# Nanobody variants against a Pseudonocardiaceae antibiotic biosynthesis monooxygenase

The target was an antibiotic biosynthesis monooxygenase from Pseudonocardiaceae: MAIYSIWESRFPAARAAEGRALTEAIWRDMPAFDGYLGHELLVDADDPGHLLVLSQWVSREHADASLRRYATHPNAQAANSLVSEPRRRIVADRVS

The starting nanobody, numbered sequentially along its chain, was: EVQLVESGGGLVQPGGSLTLSCAASGSISSDNIMAWYRQAPGKKRELVAGITRGGGAQYADSVKGRFTISRDNAKNSVYLQMNSLRAEDTAVYYCAVIELGRFLSHHWGQGTLVTVSS

Predicted structure:
Amino acid sequence: MAIYSIWESRFPAARAAEGRALTEAIWRDMPAFDGYLGHELLVDADDPGHLLVLSQWVSREHADASLRRYATHPNAQAANSLVSEPRRRIVADRVS
Amino acid sequence: EVQLVESGGGLVQPGGSLTLSCAASGSISSDNIMAWYRQAPGKKRELVAGITRGGGAQYADSVKGRFTISRDNAKNSVYLQMNSLRAEDTAVYYCAVIELGRFLSHHWGQGTLVTVSS
């Protein structure tokens, strides 16, 4: 059964455009990973530096494997260095 | 706070060998990757090798077959065995720990210089 992975990133307001570009680059790469089903990149309507990504995967194992392989990628490292707090990840099951 | 202490860098001749070590201290989530990166002058920091807690390793193409990454989970330590060293391996080598739990955290060492020169 498909699962969801939700990412939350907060970039300083002065760096919001750069943070968004990095996030877009990361999610341009994700379709190449096994089990990828899609994503939505969202920005908080009240904070241009606050980004959310809702992604869908065939299984938790696929989502976790993609994370482990991508975590060392330069885009992930750059995004991590730019955020004002650690990026948050939630793995969620669909309830309804 | 997570602290990373690298050791083992130095000057070595082409074709030689060197072992880098890194010990991580502090509270680290159980789901993590330990990795080595390097940065030569004027170049971007690049991944050399990474290893999961379960032992799954990944290598940059430029070092595959010459370098071996390993880790000791009990000591929270990661090692890089570098063989058949070349001048282009000259760089500052950085240890990294990447925590993969509910919060993604990246921790870096201060770096250790490896110089490959005749």

All structures and binding outcomes described here were computed rather than measured.

1. The first candidate carried I98T in CDR3, where the binder's Ile98 rested against Ala71 and Thr72 of the target. It was predicted to bind far less tightly than the running best, then the starting design. No reliable model of the complex emerged, but the smaller, more polar threonine probably covered that patch poorly.

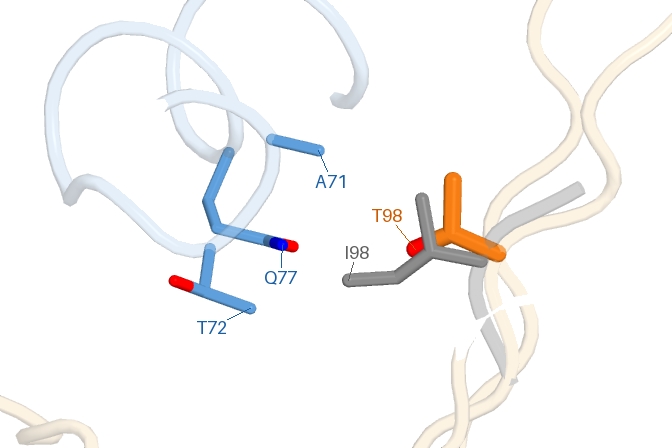
I98T laid onto the earlier design's pose, with the old side chain gray, the new one orange, and target Ala71, Thr72 and Gln77 blue. These views use one predicted model apiece and draw its polar contacts as dashes; the text goes by what most predictions agree on, which may be fewer bonds.

2. In CDR1, D31Y replaced an aspartate that formed a salt bridge with the target's Arg68. Adding it was expected to make binding much weaker. The variant could not be placed with confidence; losing the charge that paired with the arginine was a plausible cause.

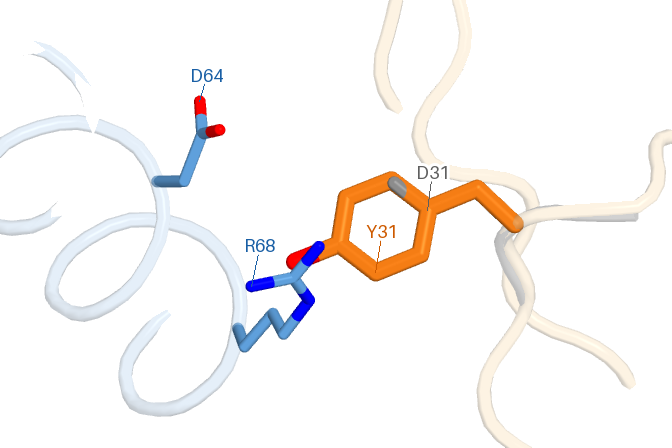
D31Y overlaid on the earlier pose, with target Asp64 and Arg68.

3. G101I put a branched side chain on a CDR3 glycine that only grazed the target's Arg89. The predicted verdict was a severely impaired binder, with an uncertain binding mode. So slight a contact did not explain this, though the loop may have needed a backbone shape that suits glycine and strains isoleucine.

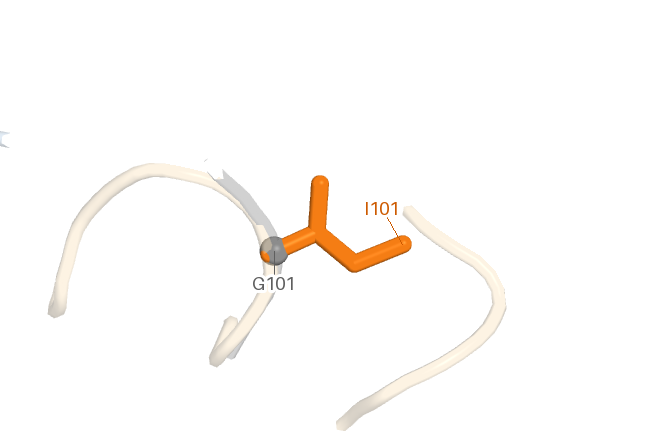
G101I, with no target residue near enough to be drawn.

4. R102W changed a CDR3 arginine that lay near the like-charged Arg88 of the target and shared a backbone hydrogen bond with its Arg89. The variant was predicted to bind far less tightly than the running best. Its placement was unresolved, and the bulky indole may have disturbed the backbone pairing with that target strand.

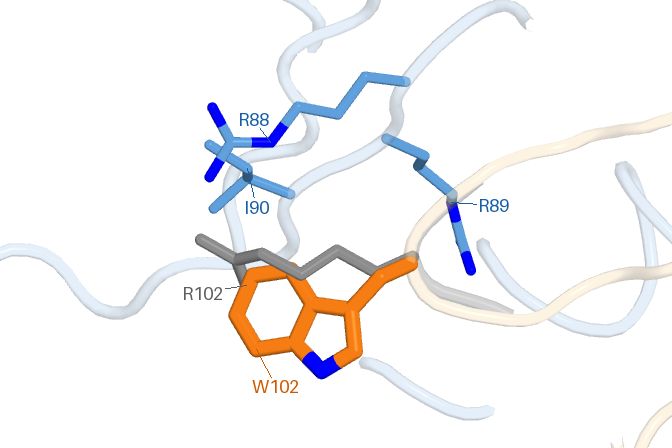
R102W beside target Arg88, Arg89 and Ile90.

5. R102D reversed the charge of the same binder arginine, next to the target's Arg88 and Arg89. The mutation was expected to weaken binding, and it gave no trustworthy pose. The penalty was smaller than with tryptophan, but the apparent charge repulsion was a poor guide, and the contacts did not explain why arginine was preferred.

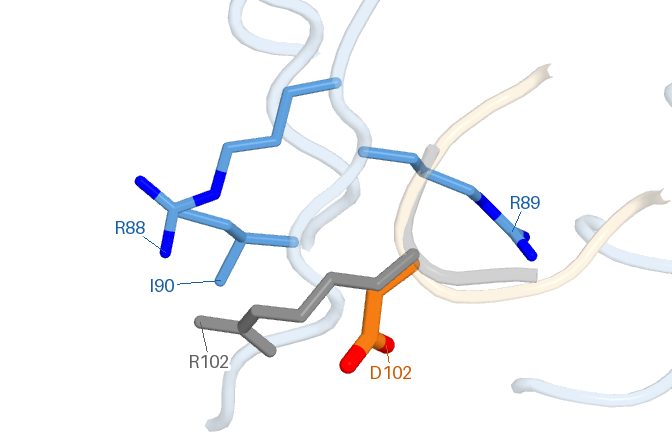
R102D beside target Arg88, Arg89 and Ile90.

6. I33W enlarged the CDR1 isoleucine that leaned on the target's Arg68. The computed verdict was a greatly impaired binder. With no dependable complex to inspect, one could only infer that tryptophan fitted against this target helix less well than a compact aliphatic group.

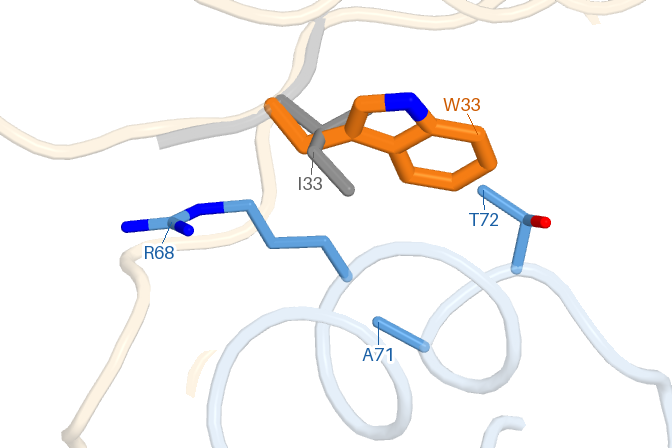
I33W overlaid on the earlier pose, with target Arg68, Ala71 and Thr72.

7. D31G removed the side chain of the binder's Asp31, the salt-bridge partner of target Arg68. This candidate was predicted to bind much less tightly than the running best, and its pose was uncertain. Since glycine adds no bulk, the lost charge was the likelier cause, perhaps together with a looser CDR1.

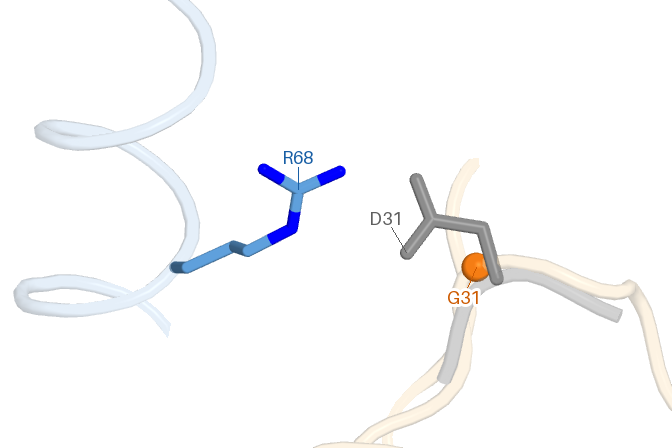
D31G overlaid on the earlier pose, with target Arg68.

8. L100P altered the CDR3 leucine that lay against Leu67 and Arg68 on the target helix. Adding it was expected to make binding far weaker. The modelling did not settle on a complex. Proline lacks leucine's reach and restricts the backbone, and either could have spoiled the fit.

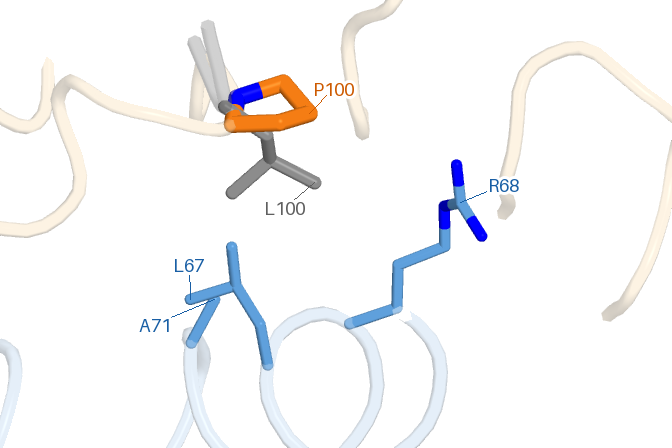
L100P overlaid on the earlier pose, with target Leu67, Arg68 and Ala71.

9. L100K placed lysine where that leucine met the target's Leu67 and Arg68. The prediction was a badly impaired binder with no well-defined pose. Like proline, lysine gave up the branched hydrophobic tip, and its charge may also have been unwelcome beside the arginine.

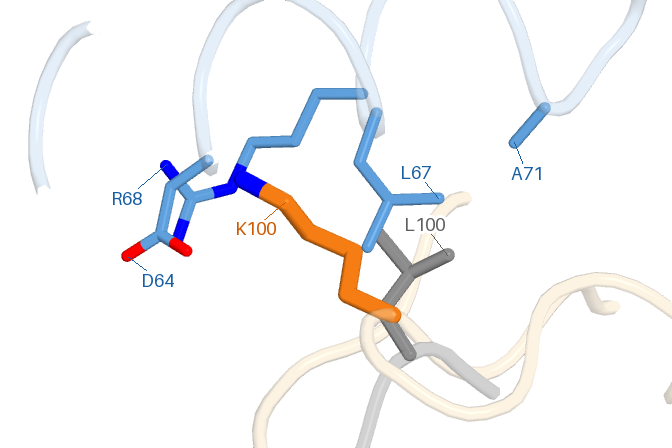
L100K overlaid on the earlier pose, with target Asp64, Leu67, Arg68 and Ala71.

10. D31W exchanged the CDR1 aspartate paired with target Arg68 for tryptophan. The variant was predicted to bind far less tightly than the running best, and it could not be positioned reliably. Aromatic rings can stack on arginine, but neither tryptophan nor tyrosine seemed able to stand in for the salt bridge.

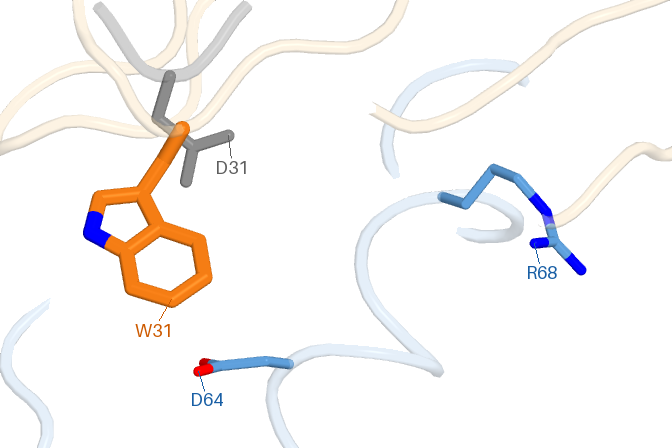
D31W with target Asp64 and Arg68.

11. I33D introduced an acid where the binder's Ile33 touched the target's Arg68. This mutation was expected to weaken binding greatly. No convincing complex was obtained; the short carboxylate probably sacrificed nonpolar contact with the arginine's stem without a useful charge pair in return.

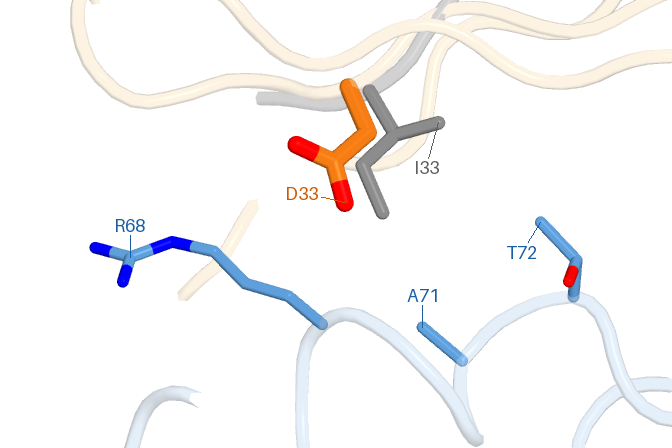
I33D overlaid on the earlier pose, with target Arg68, Ala71 and Thr72.

12. F103Y added a hydroxyl to the CDR3 ring that sat against the target's Pro86 and Arg88. The predicted verdict was an improved binder, which became the running best. Tyr103 kept the same partners, so the contacts did not account for the gain, although a polar rim might have suited the charged surroundings.

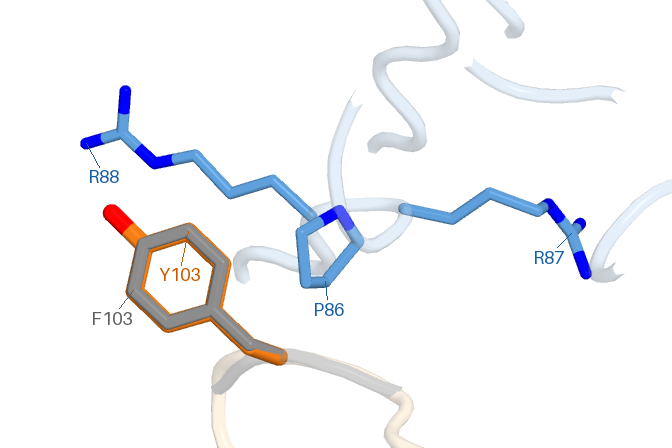
F103Y with target Pro86, Arg87 and Arg88.

13. On the Tyr103 background, Q58G removed a CDR2 side chain that lay against the target's Thr72 and hydrogen-bonded to it. The candidate was predicted to bind much less tightly than the running best. Its pose was in doubt, plausibly because the glutamine had helped secure that target loop.

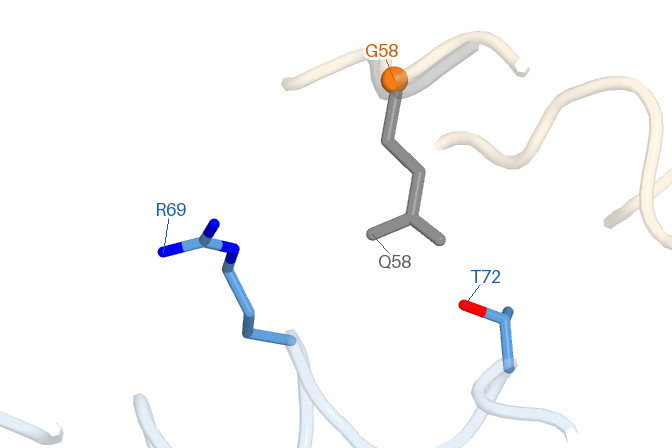
Q58G overlaid on the earlier pose, with target Arg69 and Thr72.

14. H106N changed a CDR3 histidine that made both hydrogen bonds and packing contacts with the target's Gln77 and Asn80. Adding it was expected to make binding much tighter, and it was carried forward with F103Y. Asn106 kept only a hydrogen bond to Gln77, which in turn lost its hydrogen bond with the binder's Tyr37 and its packing with the binder's Trp108. These losses did not explain the gain, but a smaller neutral side chain may have sat more easily against the helix.

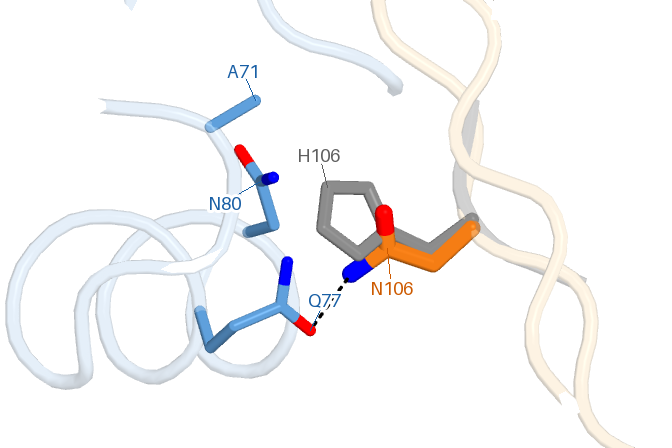
H106N with target Ala71, Gln77 and Asn80.

15. D31S put a small hydroxyl side chain in place of the CDR1 aspartate bridging to target Arg68. The computed verdict was an impaired binder. Ser31 made no persistent target contact, although the binder's Ile33 now also touched target Thr72. That addition apparently did not repay the loss of the salt bridge.

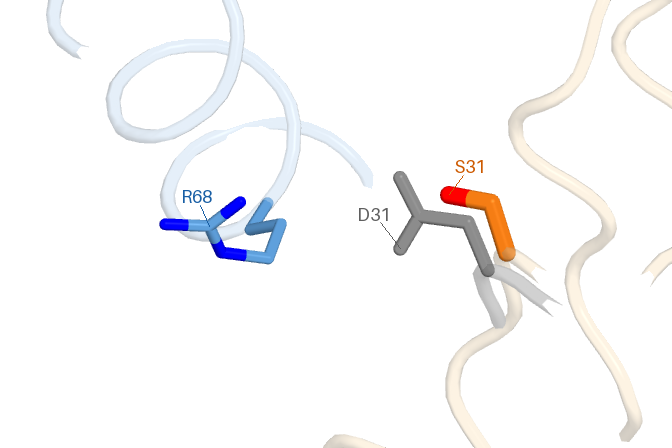
D31S with target Arg68.

16. S105R lengthened a CDR3 serine that only brushed the target's Pro86. The variant was predicted to bind more tightly than the running best, and took its place. Arg105 lay against the proline, so the benefit probably came from its long side chain covering the ring, as no salt bridge appeared.

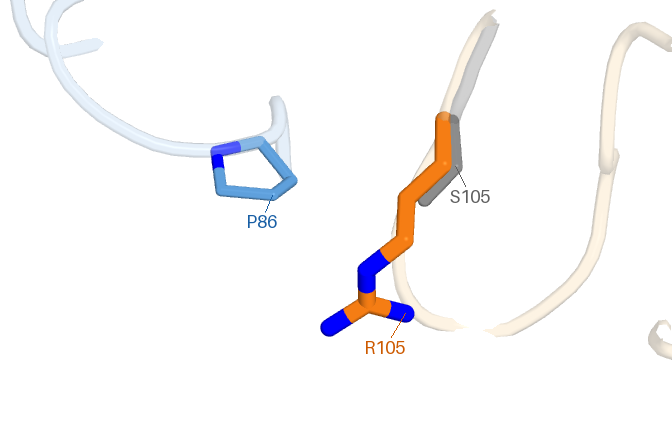
S105R with target Pro86.

17. L104E changed the CDR3 leucine that contacted the target's Trp7 and shared a backbone hydrogen bond with its Arg87. The mutation was expected to make binding weaker. Glu104 kept the backbone bond and gained a hydrogen bond to target Asn80 and a salt bridge with Arg87, but lost the Trp7 contact. The new polar links presumably could not offset the lost hydrophobic packing and the cost of stripping water from a carboxylate.

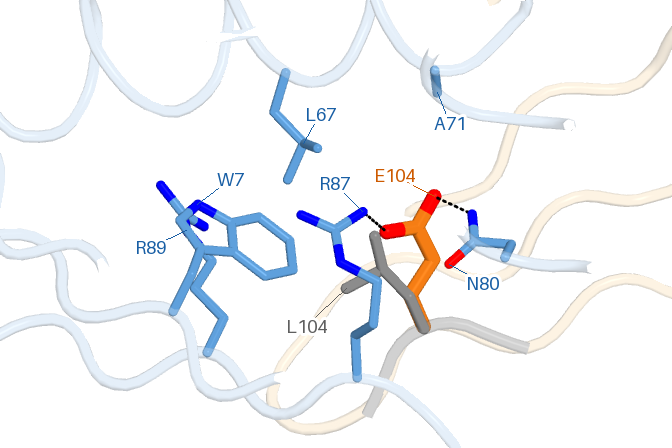
L104E with target residues including Trp7, Asn80 and Arg87.

18. N106R replaced the binder's asparagine that hydrogen-bonded to target Gln77. The prediction was a severely impaired binder, whose placement was unclear. Arginine, like histidine, is larger than asparagine, which suggested limited room here, though its charge could also have mattered.

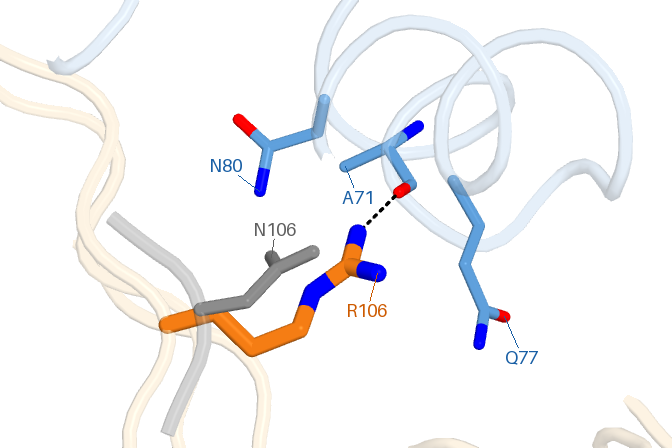
N106R with target Ala71, Gln77 and Asn80.

19. I33E put glutamate where the CDR1 isoleucine rested on the target's Arg68. This candidate was predicted to bind far less tightly than the running best. Glu33 still lay against the arginine but formed no salt bridge, and the binder's Gln58 lost its packing with target Thr72. As with aspartate, an acid seemed a poor substitute for nonpolar surface.

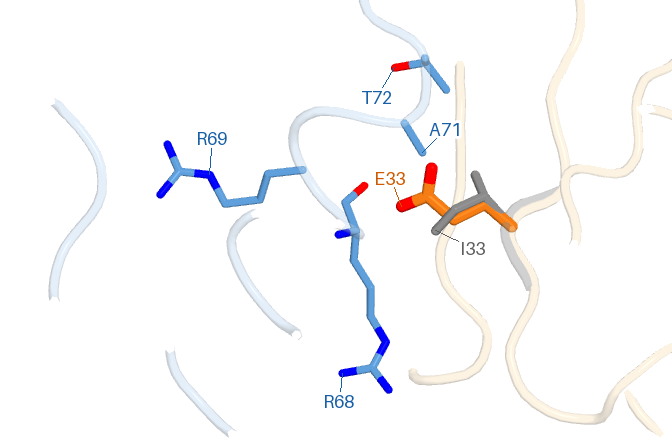
I33E with target Arg68, Arg69, Ala71 and Thr72.

The best design overall was candidate 16, which combined F103Y, S105R and H106N. It was predicted to bind far better than the starting nanobody, and its interface was modelled with confidence.

Its sequence was: EVQLVESGGGLVQPGGSLTLSCAASGSISSDNIMAWYRQAPGKKRELVAGITRGGGAQYADSVKGRFTISRDNAKNSVYLQMNSLRAEDTAVYYCAVIELGRYLRNHWGQGTLVTVSS

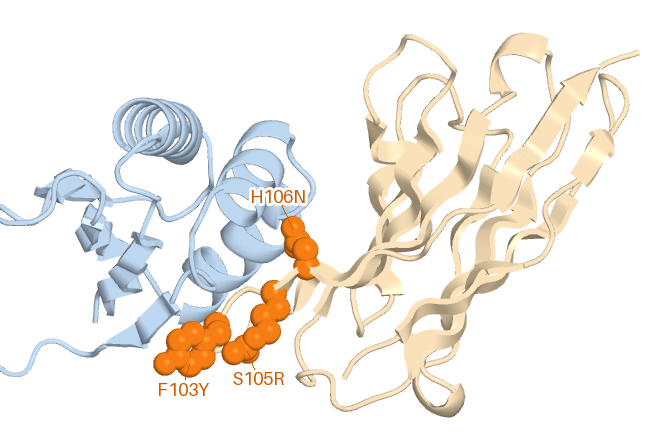
The whole final complex, with the target pale blue, the binder pale orange, and the side chains changed by F103Y, S105R and H106N as orange spheres.

The predictions favored a binder that met the target's Arg68 with aspartate at position 31 and aliphatic side chains at 33 and 100, with the binder's Thr52 also touching it in the final model. Around the target's Thr72, they favored keeping the hydrophobic Ile98 and the hydrogen-bonding Gln58. Framework residues Tyr37 and Leu47 also contacted that threonine, but were never varied.

Along the target's stretch from Pro86 to Arg89, CDR3 paired through the backbones of Arg102 and Leu104. The preferred loop had glycine at 101, arginine at 102, tyrosine at 103, leucine at 104 against target Trp7, a long arginine at 105 against target Pro86, and a compact neutral amide at 106 facing target Gln77.

The predictions disfavored removing the binder's acid at 31, trimming its side chains at 58 or 98, placing proline or lysine at 100, and adding bulk at 33, 101, 102 or 106. Although this face of the target was rich in arginine, new acids at binder positions 33, 102 and 104 were all predicted to weaken binding, so a nearby positive charge was not enough reason to add a negative one.